Interviewer: The target is a cupin domain-containing (S)-ureidoglycine aminohydrolase protein from Lupinus, possibly just one domain of it.

Its sequence is: MTISEINGVMIETQPPQSKLEMVGIKNWGVWESAPVKFTKTFTQAQVTAYIVEGKFNFTVEGNAETIELGVGDMANFPIDSIVTFDIIQPLKIRYLVEN

The starting binder, a 126-residue nanobody, is: DVQLVESGGGLVQAGGSLRVSCAASGRTSSIYGMGWFRQAPGKEREFVAAIDLVNGDTYYADSVKGRFTISRDSAKNTVYLQMNSLKPEDTAVYYCAAGRSRYYFGGVEPSEYDYWGQGTQVTVSS

Predicted starting complex, target first:
């Protein structure tokens, strides 16, 4: 388990099942996508994503580093971030929106 | 119970600009997001751009980022797609779509949209 931060995006690789239960992962939203590359703005809410299937790369505007996340990884995208997502494999995530 | 009508398509030379519009009518208070998709002959419908009608968050396909801008006029329930620096590969039928679900992380998949327009042809000549 590793927690890191890139340009405000908090990354936790492979959080343990006990943490998933503590945050109530089963009550989070579900989103699925085929491979696609897009850029999203986060203006009024931070969003935490937990990867159930597939993987994606992301790059935060203002930073050249590209980060790959796969099954079992978690990331929080803060308010005012602009993120380019490159979905590499058919993706399924659970997500939580927090203001 | 929601109708979407696109307009503004046409023929334009490469490097040119075009603005397409989508007017929503009917039970428009039930929609939370609108987007644009496009389909070229022999290809699958692909995501272009979307906007969350509540918070204004925008989504752009990588192929159009920096060239296309989605915007809205909430007083008229209308979204616009300003298309600049057009290329022949932008040639397609452009479809407006609207959905009843919030798009906090999504909005790029056609299955997330409940209503679709008839489409407007954009042709970019070289």

Where is the site?

Designer: Mostly on the target's strands, from W31 to V47, including a loop at T43 to A45, and around F85, I93, Y95 and V97. The nanobody approaches with CDR2, CDR3 and some framework. Numbering is sequential along each chain, not by an antibody scheme. Nothing has been assayed, so every structure and effect on binding is a prediction.

Interviewer: D57H with Y59H would impair recognition of the target. True?

Designer: True, predicted recognition is greatly impaired. Binder D57 starts with a salt bridge to target K40 and hydrogen bonds to T43, while binder Y59 lies against target F38 and K40. The variant cannot be placed reliably. Losing the negative charge may contribute, but the two mutations cannot be separated. The starting design remains our reference, the best so far.

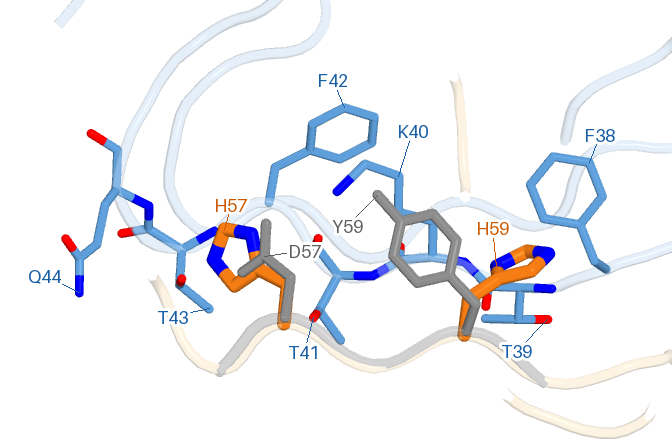
D57H and Y59H overlaid on the earlier pose near target F38, K40 and T43, with old side chains gray, new ones orange and target residues blue. These views use one predicted model apiece and draw its polar contacts as dashes; some don't hold up in repeat predictions, and the text doesn't count them.

Interviewer: Does T58N with Y59V weaken the interaction?

Designer: No, the modelled interaction tightens, and this becomes the reference. Binder N58 keeps the backbone hydrogen bonds to target T41. Binder V59 still touches target F38 and K40, without tyrosine's hydrogen bond. Target K40 also loses its salt bridge but gains a bond to binder Y103's backbone. These exchanges don't clearly explain the gain.

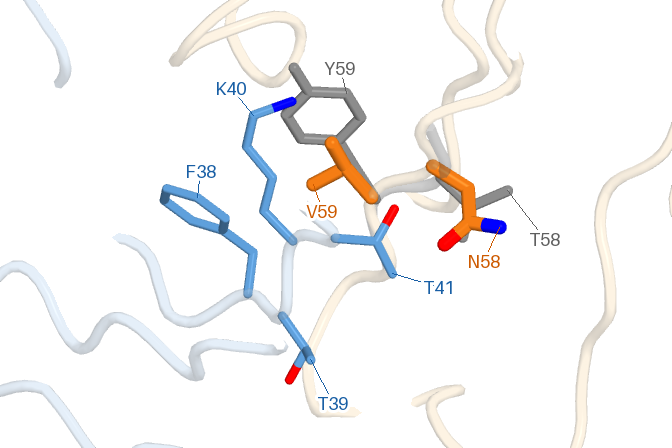
T58N and Y59V beside target F38 through T41.

Interviewer: Suppose Y103W and Y104N were introduced. What would happen to binding?

Designer: Probably little change in the prediction, so the reference stays. Binder W103 loses the backbone bond to target K40 and finds no stable contact. Binder N104 retains tyrosine's backbone bond to target K40 and its contact with V97, suggesting neither requires a ring.

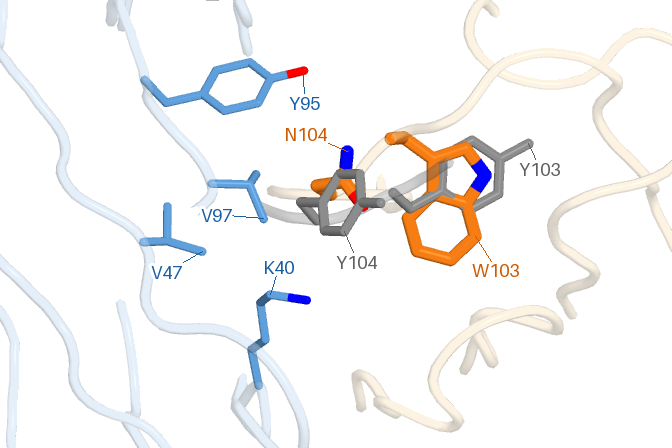
Y103W and Y104N near target K40, V47, Y95 and V97.

Interviewer: F105H with G106Y would impair recognition. True?

Designer: True, computed recognition declines. Binder F105 nestles among target W31, F77, F85 and I93, whereas histidine reaches only W31. Binder Y106 adds contact with target W31 and K40, but binder Y103 and Y104 lose their backbone bonds to that lysine. A polar ring plausibly suits this hydrophobic pocket less well.

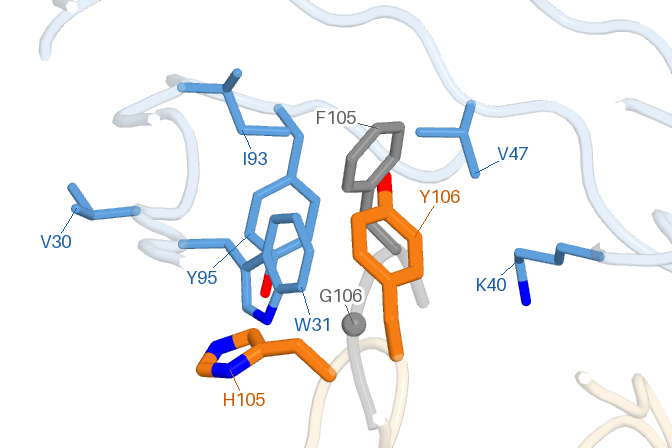
F105H and G106Y near target W31, K40 and I93, with the old binder overlaid on the new pose.

Interviewer: Do G106W and G107V weaken the interaction?

Designer: Yes, the predicted weakening is large. Both binder glycines only graze target W31. Tryptophan adds a backbone bond to it and lies against target W31, I93 and Y95, while valine makes no lasting contact. Added contact evidently isn't enough; perhaps CDR3 needs glycine's backbone freedom here.

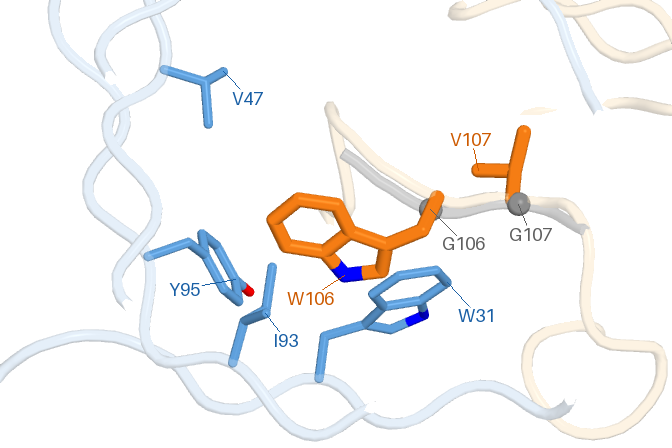
G106W and G107V near target W31, I93 and Y95.

Interviewer: Suppose the binder carried F105Q and E109W. What then?

Designer: Binding would be expected to weaken sharply, and no dependable pose emerges. In the reference, binder F105 occupies the hydrophobic pocket, and binder E109 hydrogen-bonds to target S33 and the backbone of A34. Polar glutamine seems a poor substitute in that pocket, though tryptophan could share the blame.

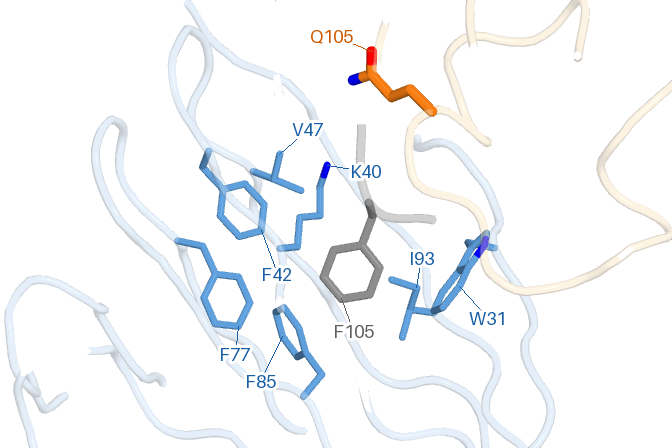
F105Q overlaid on the earlier pose among target W31, F77, F85 and I93.

Interviewer: N55L with N58V would impair recognition. True?

Designer: Not true; predicted recognition improves, and both mutations enter the reference. Binder L55 trades side-chain contact with target Q44 for A45, and its backbone bonds to T43 as well as Q44. Binder V58 keeps the backbone bonds to target T41 and now rests against it, and valine generally suits strands. The salt bridge from binder D57 to target K40 returns, although binder Y103's backbone bond goes. Together, the mutations may seat CDR2 better.

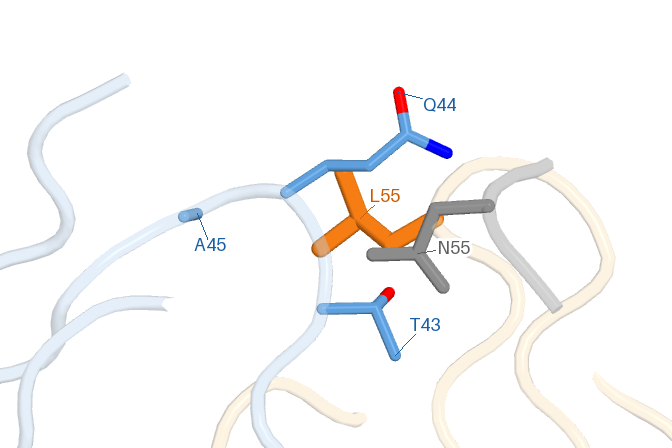
N55L beside target T43, Q44 and A45.

Interviewer: Does L55V with V59K weaken the interaction?

Designer: Yes, severely in the prediction, leaving no trustworthy pose. Valine shortens the binder side chain that reaches target A45, and lysine puts a positive charge beside target F38 and K40. Repulsion is a reasonable guess, but it isn't isolated.

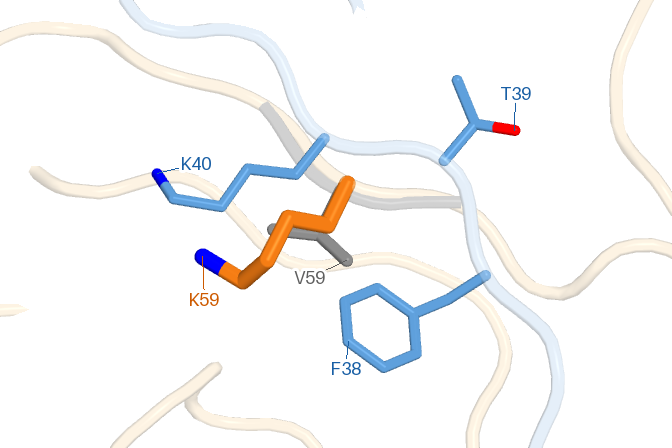
V59K overlaid on the earlier pose beside target F38, T39 and K40.

Interviewer: Suppose V59Y and E109R were introduced. How would binding respond?

Designer: Hardly any change is predicted, and neither is kept. Tyrosine restores the hydrogen bond to target K40. Arginine gives up glutamate's bonds to target S33 and A34, but bonds to the backbone of E32 and still touches S33. This edge seems able to accommodate either charge.

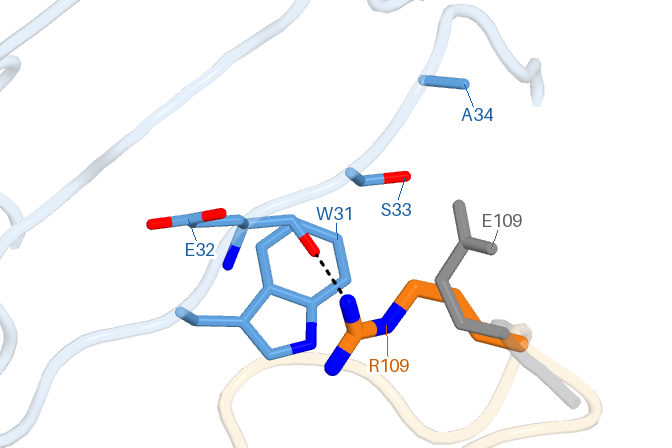
E109R beside target E32, S33 and A34.

Interviewer: L55R with V108M would impair recognition. True?

Designer: True, modelled recognition suffers. Arginine merely brushes the target loop, losing leucine's backbone bonds to T43 and Q44 and its fit against A45. Methionine touches target W31 and F38 as valine does, but neighbouring binder E109 loses its hold on target S33 and A34. Either disturbance could matter.

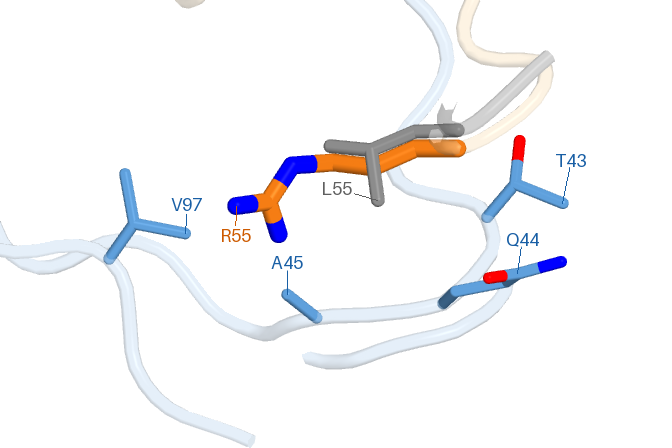
L55R near target T43, Q44, A45 and V97.

Interviewer: Do D57R and E112Q weaken the interaction?

Designer: Yes, the computed interaction is far weaker, with no reliable placement. Arginine reverses the charge facing target K40, plausibly turning a salt bridge into repulsion. Binder E112 hydrogen-bonds to target W31; glutamine could in principle do likewise, but its effect here is unknown.

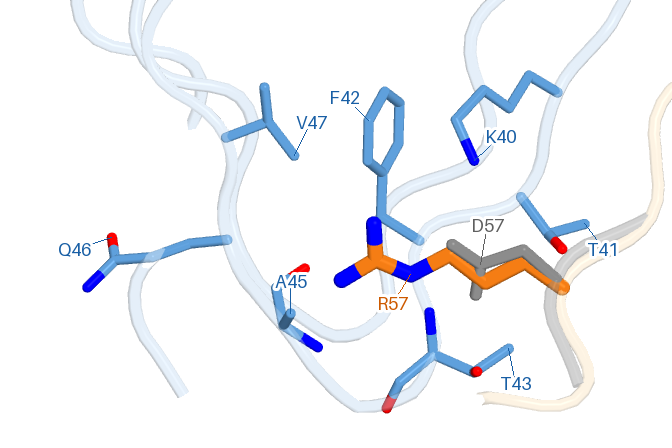
D57R overlaid on the earlier pose near target K40 through T43.

Interviewer: Suppose the mutations were V58I and E112N. What would happen?

Designer: Predicted binding would stay about level, so the reference holds. Isoleucine preserves the backbone bonds to target T41, without valine's packing, and asparagine preserves the hydrogen bond to target W31, which apparently needs no charge. Binder Y103 and F105 gain bonds to target K40, with no net benefit.

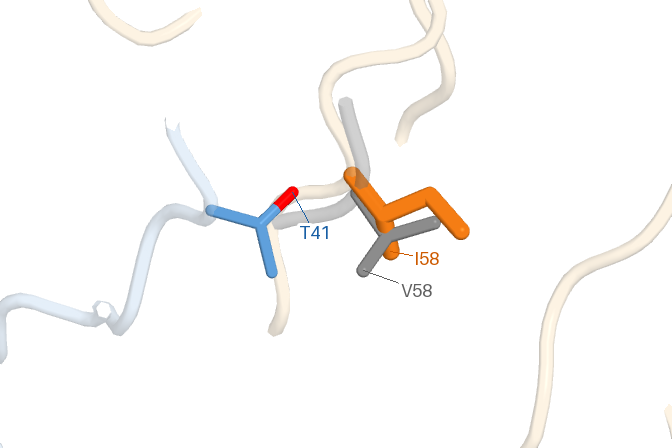
V58I beside target T41.

Interviewer: D57K with F105M would impair recognition. True?

Designer: True, and the predicted loss is large, with no credible pose. Lysine replaces target K40's acidic partner with a like charge. Methionine stays hydrophobic but lacks the flat ring that sits among target W31, V47, F85 and I93. Either or both may be responsible.

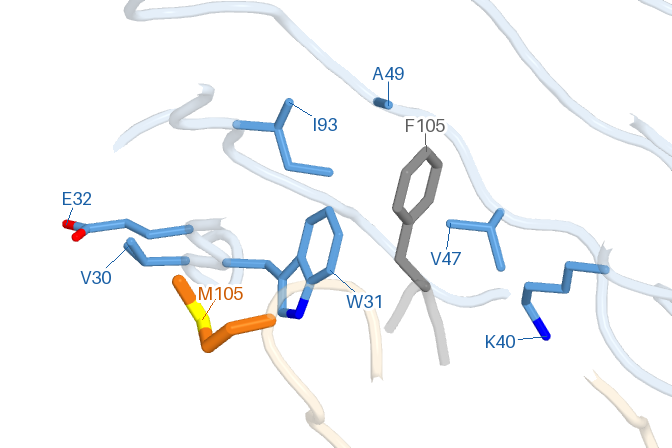
F105M overlaid on the earlier pose near target W31, V47 and I93.

Interviewer: Does D57A with V59W weaken the interaction?

Designer: Yes, modelled binding falls steeply. Alanine loses the salt bridge to target K40 and the hydrogen bonds to T43, and binder L55 loses contact with target A45. Tryptophan keeps valine's contacts with target F38 and K40. That points toward the missing aspartate, without clearing the bulkier tryptophan.

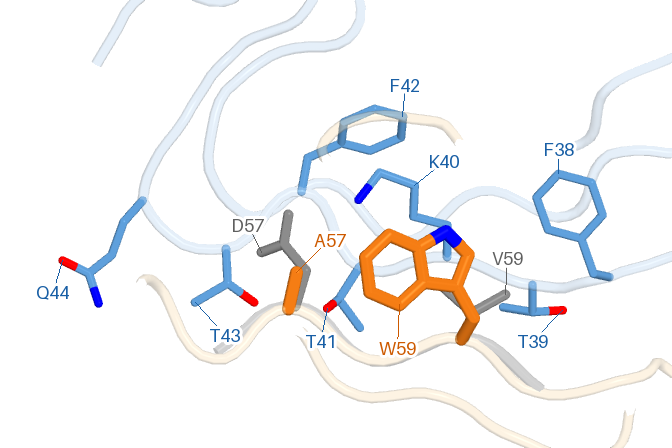
D57A and V59W along target F38 through Q44.

Interviewer: Suppose V54F and R100G were introduced. What would binding do?

Designer: It would be expected to improve, making this the reference. Binder V54 only skims target Q44, whereas F54 bonds to it through the backbone. Neither residue at binder position 100 has a steady target contact, yet binder Y103 now hydrogen-bonds to target K40 and lies against V47 and Y95. The benefit may come indirectly, through loop shape, from either mutation.

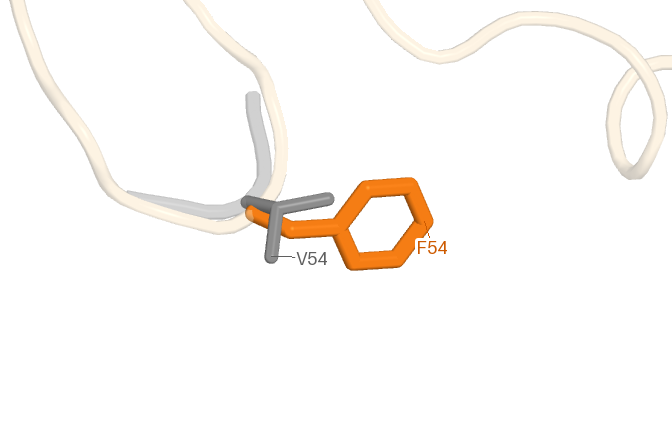
V54F, with no target residue near enough to be drawn.

Interviewer: L55N with V59Y would impair recognition. True?

Designer: True, restoring these starting residues lowers predicted recognition. Asparagine keeps the backbone bonds but leans on target Q44 instead of A45. Tyrosine regains its bond to target K40, while binder Y103 loses its own, along with its contacts to target V47 and Y95. The two tyrosines may compete for that lysine.

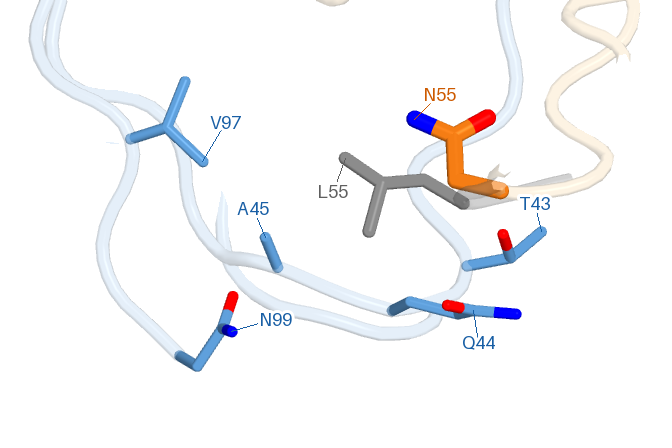
L55N near target T43, Q44 and A45.

Interviewer: Does L55N weaken the interaction when paired with G107P?

Designer: Yes, the pair is predicted to weaken it greatly. This time asparagine loses the backbone bonds to target T43 and Q44 and scarcely reaches the loop. Proline touches target W31, V36 and F38, more than glycine does, but its rigid backbone may strain CDR3.

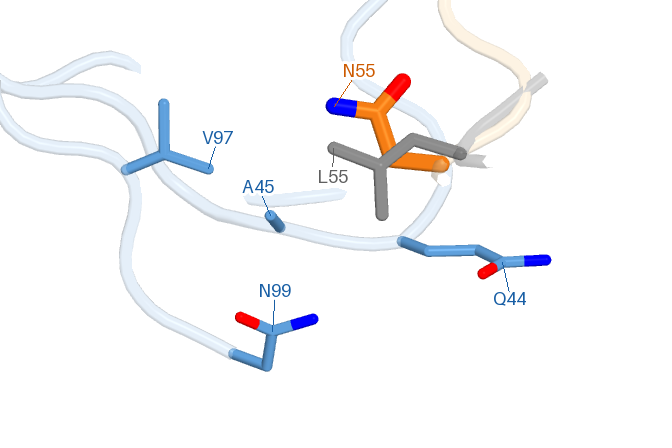
L55N near target Q44, A45, V97 and N99.

Interviewer: Suppose V58E and E112W went in. What would follow?

Designer: Much weaker computed binding. Glutamate keeps the backbone bonds to target T41 but loses valine's packing. Tryptophan still touches target W31 but loses the hydrogen bond, having no side-chain oxygen to accept it. Binder Y103 also loses its bond to target K40 and contacts with V47 and Y95, so several losses may add up.

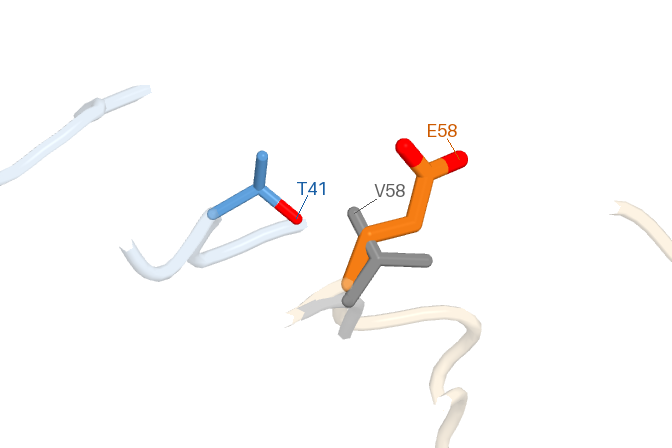
V58E beside target T41.

Interviewer: V58P with G107S would impair recognition. True?

Designer: True, predicted recognition drops drastically, and the pose is uncertain. Binder V58 pairs backbone to backbone with target T41, and proline, lacking an amide hydrogen, would likely disrupt that. Serine also replaces the flexible glycine near target W31, which may add to the cost.

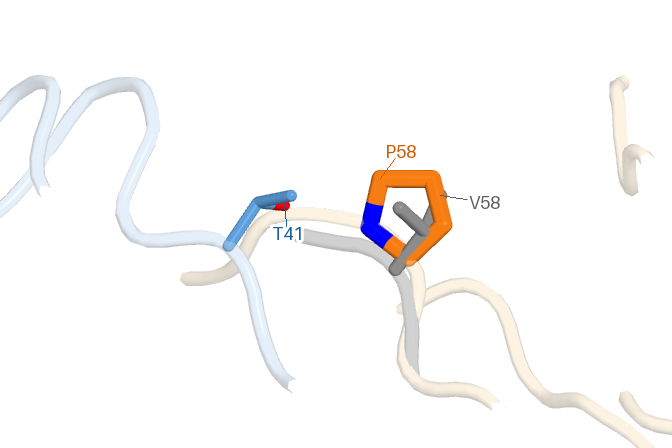
V58P overlaid on the earlier pose beside target T41.

Interviewer: Which design comes out best overall?

Designer: The one carrying V54F, N55L, T58V by way of asparagine, Y59V and R100G. It is predicted to bind far better than the start, with a confidently modelled interface.

Its sequence is: DVQLVESGGGLVQAGGSLRVSCAASGRTSSIYGMGWFRQAPGKEREFVAAIDLFLGDVVYADSVKGRFTISRDSAKNTVYLQMNSLKPEDTAVYYCAAGGSRYYFGGVEPSEYDYWGQGTQVTVSS

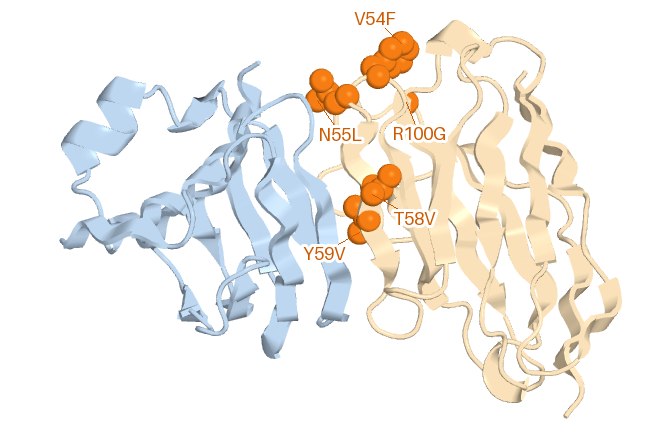
The final complex, with the target pale blue, the binder pale orange and side chains that differ from the start as orange spheres.

Interviewer: What does this target want from a binder?

Designer: Mutations come in pairs here, so each preference is an inference. The predictions favor a binder strand running along the target's, with binder V58, Y60 and D62 pairing through their backbones with target T41, T39 and K37. They favor aspartate at binder 57 facing target K40 and T43, leucine at 55 against target A45, valine or isoleucine at 58, and compact valine at 59, though tyrosine is sometimes tolerated. Binder F54 and G100 help as a pair.

In CDR3, they favor phenylalanine at 105 in the hydrophobic pocket by target W31, F85 and I93, followed by glycines at 106 and 107. In the best design, binder Y103 reaches target K40, V47 and Y95, and binder V108 covers target W31, V36 and F38. Binder position 112 seems to suit a hydrogen-bond acceptor for target W31, while 109 appears to accept either charge.

Predicted binding falls in variants that remove binder D57, put positive charge at 55, 57 or 59, place proline or glutamate at 58, replace F105, or fill in those two glycines, even when the new side chains touch more of the target.